# Mutating a nanobody against a Pedobacter GxxExxY protein

The target is a GxxExxY protein from an unclassified Pedobacter.

Target sequence: MVLINIEMKIHRHLGKNLNAGLYKHAFEAELSDKAISFVANKQYDVNYNGVILNYKFHVDFLVEDDVLVIVKSSRQTLDAIETSVYQKLVTPKPKTVLIINFYEDLLQFKKIIIND

Starting nanobody, numbered sequentially along the chain: QVQLQESGGGLVQAGGSLKLSCTASGLTDSLLMMGWFRQIARKKREFVASISTFDDGTNYLDSVKGRFIISRDDAKNTLYLQMNSLKPEDTAVYYCAASNEYSYPADPSKYDYWGQGTQVTVSS

Predicted structure:
Amino acid sequence: MVLINIEMKIHRHLGKNLNAGLYKHAFEAELSDKAISFVANKQYDVNYNGVILNYKFHVDFLVEDDVLVIVKSSRQTLDAIETSVYQKLVTPKPKTVLIINFYEDLLQFKKIIIND
Amino acid sequence: QVQLQESGGGLVQAGGSLKLSCTASGLTDSLLMMGWFRQIARKKREFVASISTFDDGTNYLDSVKGRFIISRDDAKNTLYLQMNSLKPEDTAVYYCAASNEYSYPADPSKYDYWGQGTQVTVSS
Repeated sequence: MVLINIEMKIHRHLGKNLNAGLYKHAFEAELSDKAISFVANKQYDVNYNGVILNYKFHVDFLVEDDVLVIVKSSRQTLDAIETSVYQKLVTPKPKTVLIINFYEDLLQFKKIIIND
Repeated sequence: QVQLQESGGGLVQAGGSLKLSCTASGLTDSLLMMGWFRQIARKKREFVASISTFDDGTNYLDSVKGRFIISRDDAKNTLYLQMNSLKPEDTAVYYCAASNEYSYPADPSKYDYWGQGTQVTVSS
């Protein structure tokens, strides 16, 4: 819930439909201010039929080694973003993916819990 | 995958009260929004009330505001609708709904999981 409250605060202050990079920088500043550990721009290998492709799947943040955070400011639906994540992300470690989209007046987000 | 089961419907006289329950099971930790919708025969499902799981923020249909109270018990994975001062116009099948998406709460297309419905009948 702390992460969702942070994103709601950012949305109240900055408003909708700005460059996604701005929201990401604001999120970093908020995490740092609250002393929450994170890795920005987390990269994952993509395995296709046993071959590691010359392509990296990126997520915007891995927070406290547990929650993957994906920040968007676009017309894409949350379902479309989720589908893209499932097709590429193969990892047992993070249990939660939080997808946030700042495009609309109402902050829209989706929470995915991965069971192994 | 989340399963929802409503209970608590029935027949009540105008001015009376009912409390609906909806028990959630499965991957309930993913849920961000829960709500109640109602359907009168041959009409579209009508939004009644919603609650967000992360801050307990509520929204209500104007005609039920002040009479109906949505609440939840996180420990029991149960959503409630306390319905007071019931009117014949409140007669409908009431549906519990839930989503792992937080979005426009009055839009039924934003809810992924639905119960089977429970009948509420308010007699004059």

All structures and binding outcomes here come from computer prediction, not from laboratory measurement.

## 1. D29→A

The CDR1 mutation D29→A is predicted to impair binding. In the starting nanobody, D29 hydrogen-bonds through its backbone to target K111, whereas the variant cannot be placed reliably on the target. Alanine offers the same backbone groups, so that contact does not explain the result. The parent sequence, meaning the best design so far, stays unchanged.

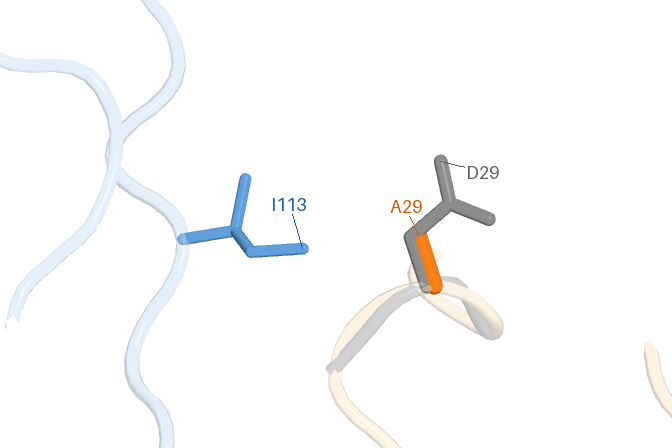
D29→A overlaid on the parent's pose near target I113, with the old side chain gray, the new one orange and target residues blue. Each close-up shows one of several predicted models, with close polar atoms joined by dashes; the text follows the consensus of the predictions, so the two can differ.

## 2. D29→A and L32→V

Combining D29→A with L32→V, also in CDR1, is predicted to improve binding greatly. A29 keeps the backbone bond to target K111. Where leucine lay against target F109, K110 and K111, the shorter valine meets only F109 and K111.

Since D29→A alone ranks lower, valine makes the difference in this background, perhaps by letting the loop sit more comfortably against the target strand. Both mutations enter the parent sequence.

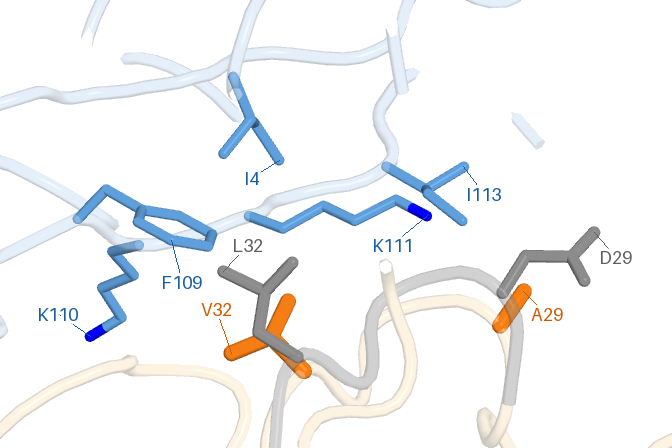
D29→A and L32→V with target I4, F109, K110, K111 and I113.

## 3. E101→I

With E101→I in CDR3, the nanobody is expected to be a much stronger binder. The parent's glutamate touches target L78, while isoleucine reaches L78, D79 and K110. Binder A29 also gains contact with target I113, and binder S103 with target Q108.

In the starting design, E101 lies near the equally negative target D79. Isoleucine probably removes that repulsion while offering a nonpolar surface to L78 and the hydrocarbon stem of K110. The parent sequence now carries A29, V32 and I101.

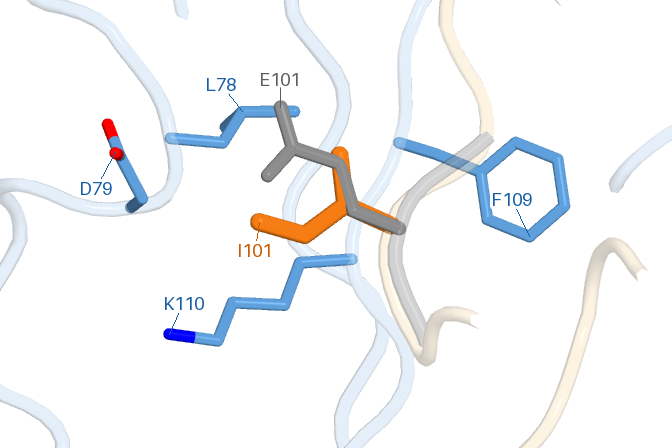
E101→I with target L78, D79, F109 and K110.

## 4. Y102→L and Y104→E

The CDR3 pair Y102→L and Y104→E scores far below the parent sequence. Binder Y102 normally rests against target M8, L106 and F109 and forms a main-chain hydrogen bond with F109. Binder Y104 hydrogen-bonds to target E104 and leans on target L106.

The variant has no dependable binding geometry. It loses two aromatic rings and may bring a negative charge toward the target's E104, but these effects cannot be separated.

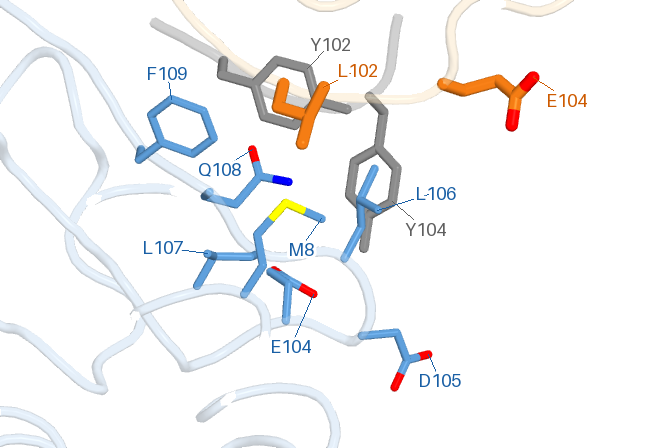
Y102→L and Y104→E with target M8, E104, D105, L106, L107, Q108 and F109.

## 5. Y104→L

On its own, Y104→L is predicted to be very harmful. Leucine merely grazes target L106 and Q108 and has no hydroxyl to bond with target E104. The neighboring hydrogen bond from binder S103 to target Q108 also disappears. Hydrophobicity alone appears insufficient here, since tyrosine supplies both a broad ring and a polar tip.

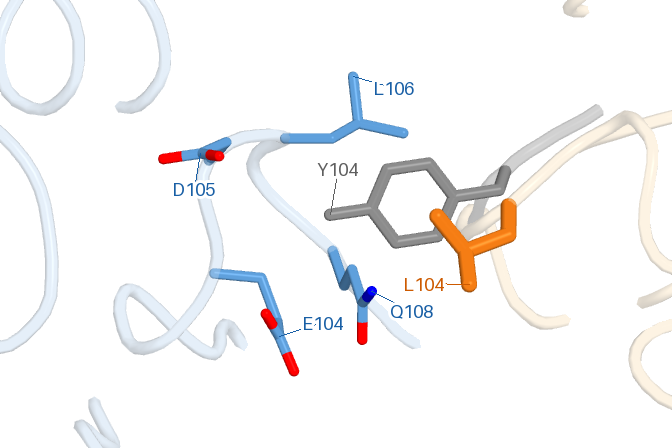
Y104→L with target E104, D105, L106 and Q108.

## 6. A29→D and V32→L

Restoring the original CDR1 through A29→D and V32→L gives a variant that ranks lower than the parent sequence. Position 29 keeps its contacts with target K111 and I113, and leucine regains target K110, but binder Y102 loses touch with target M8. The extra bulk in CDR1 may slightly displace CDR3. The alanine and valine pair thus remains preferable with I101 present.

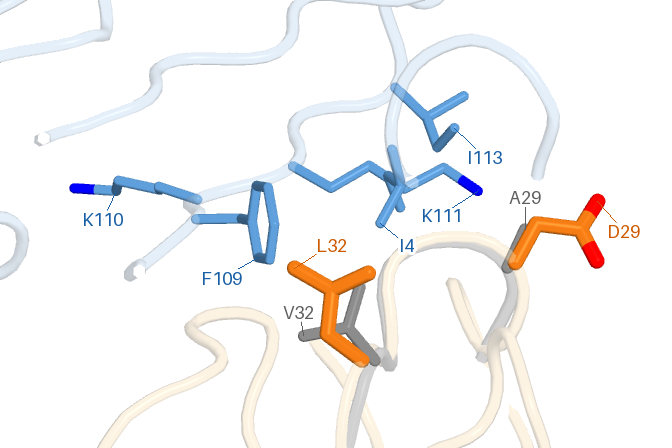
A29→D and V32→L with target I4, F109, K110, K111 and I113.

## 7. S103→F and Y104→P

Together, S103→F and Y104→P are predicted to impair binding severely. The parent uses these positions to hydrogen-bond with target Q108 and E104, respectively, and the variant finds no convincing placement. Neither new side chain can form those bonds, and proline also restricts the loop backbone. Either mutation could be responsible.

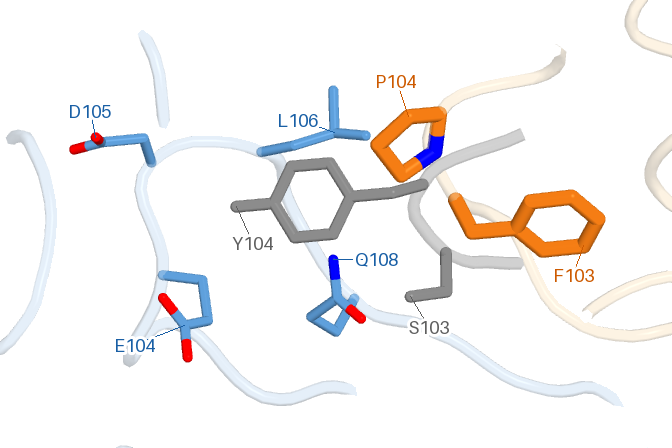
S103→F and Y104→P with target E104, D105, L106 and Q108.

## 8. N100→D

The CDR3 mutation N100→D is expected to make a much weaker binder. Asparagine lies against target K110 and shares a backbone hydrogen bond with K111. With aspartate, the modelled complex becomes uncertain.

An acid beside two lysines might seem attractive, but aspartate lacks asparagine's side-chain hydrogen-bond donor and is costlier to remove from water. Either difference could disturb this close approach between backbones.

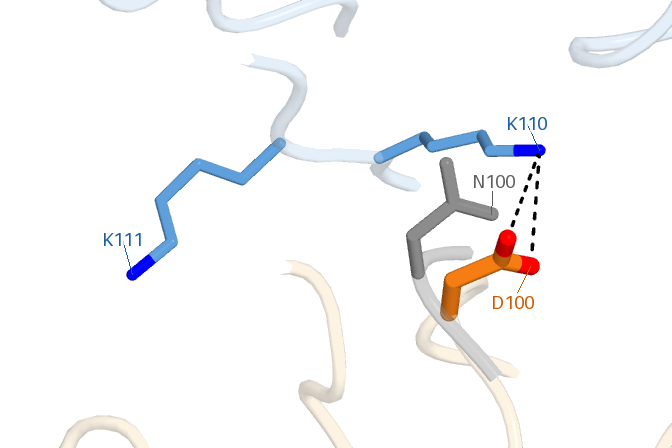
N100→D with target K110 and K111.

## 9. Y104→I

Y104→I ranks far lower than the parent sequence. Like leucine, isoleucine only brushes target L106 and Q108, and the hydrogen bonds to target E104 and, from binder S103, to Q108 are again absent. The matching behavior of two aliphatic residues suggests that tyrosine both anchors its own position and helps to orient its neighbor.

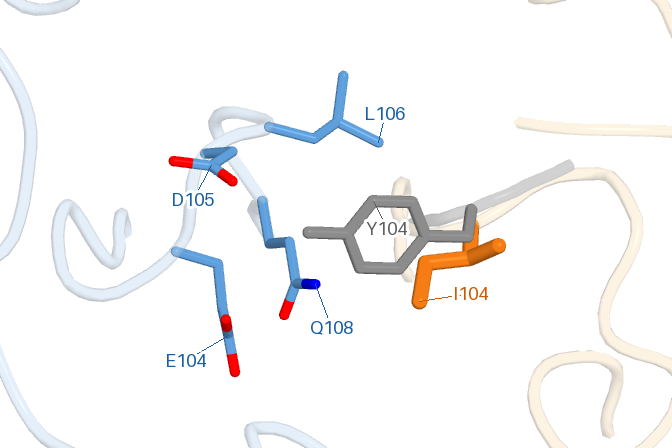
Y104→I with target E104, D105, L106 and Q108.

## 10. Y102→S

A large loss of binding is predicted for Y102→S. Tyrosine spans the nonpolar surface of target M8, L106 and F109, whereas the serine variant has no well-defined position on the target. Serine retains a hydroxyl and could in principle make the same backbone bond, so the missing ring is the likely cause.

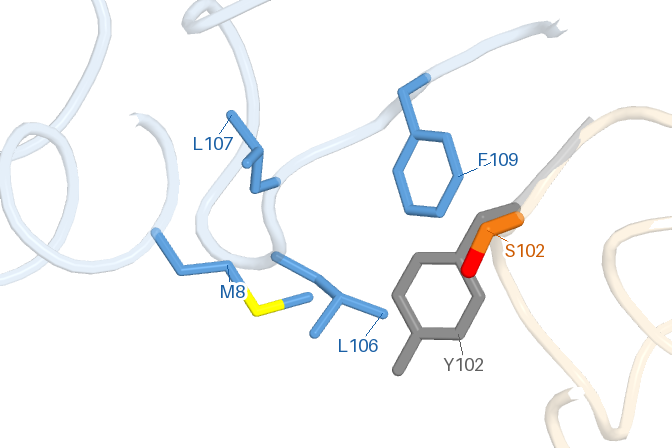
Y102→S with target M8, L106, L107 and F109.

## 11. Y102→L and S103→G

The variant carrying Y102→L and S103→G scores well below the parent sequence, by a large margin. No reliable complex emerges. Leucine offers less surface than tyrosine to target M8, L106 and F109, while glycine removes the hydroxyl facing target Q108 and loosens the loop. Because leucine appears here and in variant 4 only with another mutation, its own effect is unresolved.

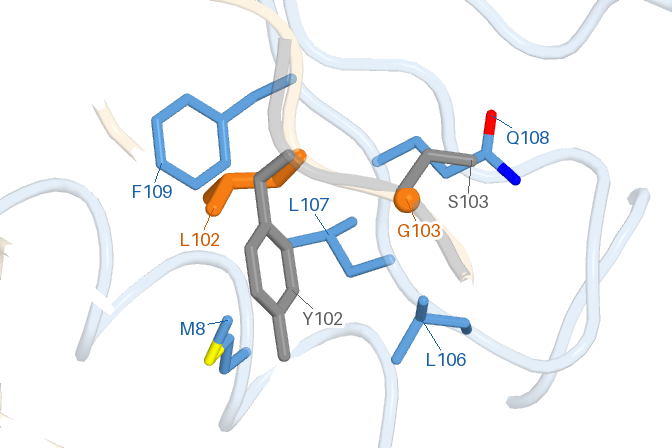
Y102→L and S103→G overlaid on the parent's pose, with target M8, L106, L107, Q108 and F109.

## 12. S30→M and D55→N

Pairing S30→M in CDR1 with D55→N in CDR2 is predicted to be strongly harmful. Serine only skims target K111 and I113, whereas methionine settles against I112 and I113. Position 55 makes no consistent target contact in either form.

Binder F54 gains contact with target M1, but binder A29 loses I113. Methionine may crowd out its neighbor, although the contacts cannot assign the loss to either mutation.

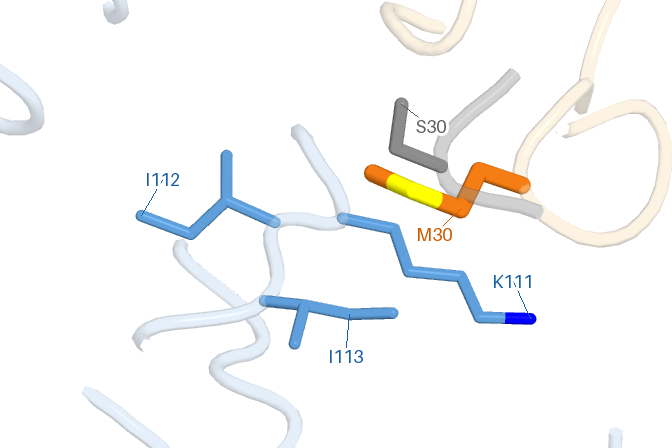
S30→M with target K111, I112 and I113.

## 13. V32→I and S103→T

The conservative mutations V32→I and S103→T are predicted to impair binding sharply. Isoleucine still touches target F109 and K111, and threonine keeps both the hydrogen bond and the packing with target Q108. These unchanged contacts leave the result unexplained. Each mutation adds one carbon, so at least one site may have little spare room.

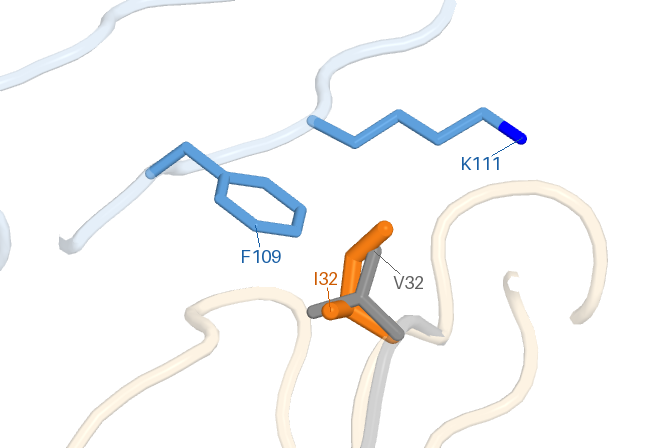
V32→I with target F109 and K111.

## 14. D55→Y and Y104→N

With D55→Y and Y104→N, the nanobody ranks far lower. Unlike aspartate, Y55 reaches target I4, M8 and F109, the patch that binder F54 occupies in the parent. F54 loses M8 and picks up target L98 and K111. N104 retains target L106 but makes no hydrogen bond to target E104.

Binder A29 also loses target I113, and binder N100 loses its backbone bond to K111. The new ring seems to rearrange the interface rather than simply extend it, though the loss of Y104 could itself account for the decline.

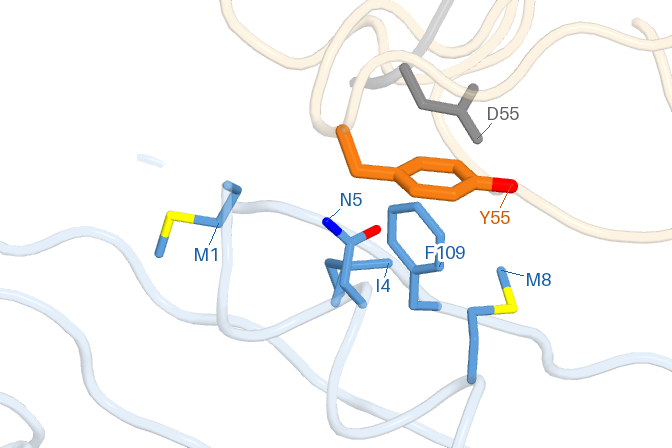
D55→Y with target M1, I4, N5, M8 and F109.

## 15. S103→Q

S103→Q is expected to give a far weaker binder. Glutamine remains against target Q108 but does not reproduce serine's hydrogen bond. Although both residues are polar, the longer side chain probably carries its bonding groups past the position that a short hydroxyl reaches.

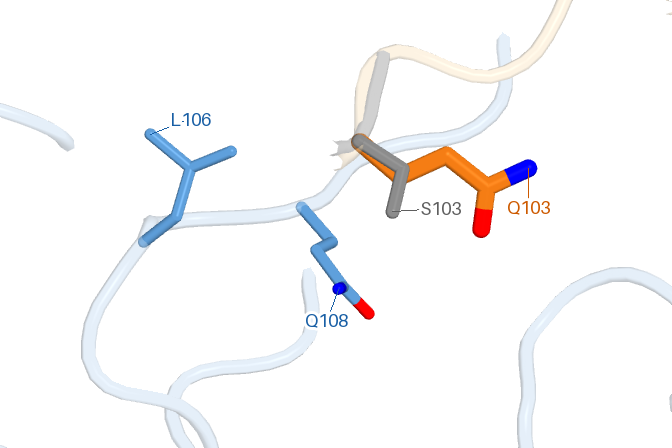
S103→Q with target L106 and Q108.

## 16. S30→T

The S30→T variant scores below the parent sequence. Threonine makes firmer contact with target I113 than serine, which only glances off K111 and I113. The contacts give no clear reason for the decline, but as in the methionine variant, added packing at position 30 comes without a predicted benefit.

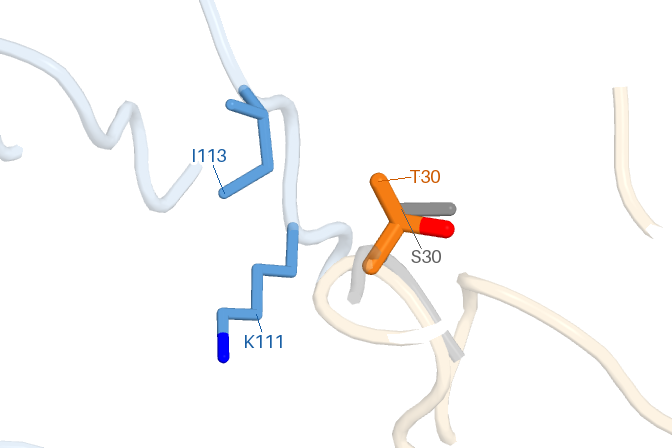
S30→T with target K111 and I113.

## 17. A29→V and D55→S

Combining A29→V with D55→S is predicted to be highly harmful. In the parent, A29 bonds through its backbone to target K111 and touches I113, while D55 has no lasting target contact. The variant's placement is uncertain. Branched valine may fit poorly beside the target strand, or D55 may support its own loop, and this pair cannot distinguish the two.

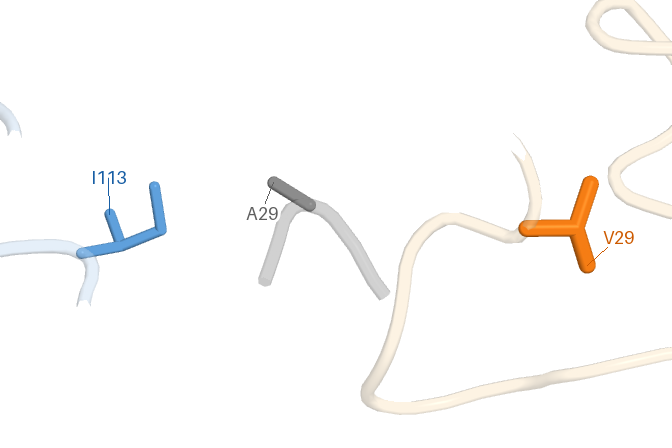
A29→V overlaid on the parent's pose near target I113.

## 18. F54→D

The CDR2 mutation F54→D ranks far lower than the parent sequence. Phenylalanine covers target I4, M8 and F109, and the aspartate variant yields no trustworthy complex. A small, charged side chain probably cannot fill this nonpolar patch or compensate for the water it would shed there.

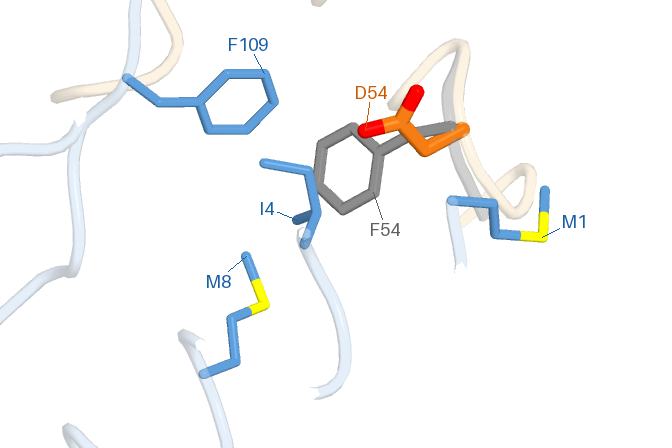
F54→D overlaid on the parent's pose, with target M1, I4, M8 and F109.

## The resulting design and the target's preferences

The best design is variant 3, which carries D29→A, L32→V and E101→I. It ranks far higher than the starting nanobody, and its interface is predicted with confidence.

Final sequence: QVQLQESGGGLVQAGGSLKLSCTASGLTASLVMMGWFRQIARKKREFVASISTFDDGTNYLDSVKGRFIISRDDAKNTLYLQMNSLKPEDTAVYYCAASNIYSYPADPSKYDYWGQGTQVTVSS

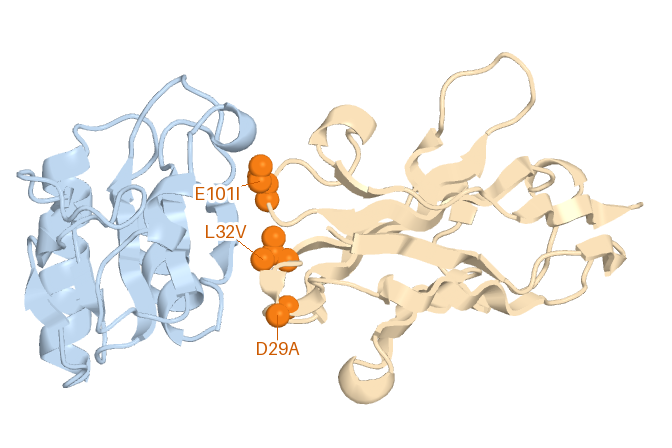
The final complex, with the target pale blue, the binder pale orange and side chains that differ from the start shown as orange spheres.

The predictions favor a binder that follows the target strand from Q108 to K111, with backbone hydrogen bonds from binder positions 29, 100 and 102. Around these bonds, they favor aromatic rings at binder F54 and Y102 to cover the nonpolar surface of target I4, M8, L106 and F109. Position 101 is better served by isoleucine than by an acid near target L78 and D79.

Polar contacts appear to need an exact fit. The preferred binder residues are neutral asparagine at 100, a short serine at 103 for target Q108, and tyrosine at 104 to reach both target E104 and L106. In CDR1, the predictions favor alanine at 29 together with valine at 32, and a small serine at 30.

They disfavor aspartate at 54 or 100, loss of either tyrosine at 102 or 104, and larger side chains at 30 or 103. No variant that alters D55 ranks higher, although that position is never changed alone. Overall, the modelled target rewards preserved hydrogen bonds and well-fitted side chains more than added bulk.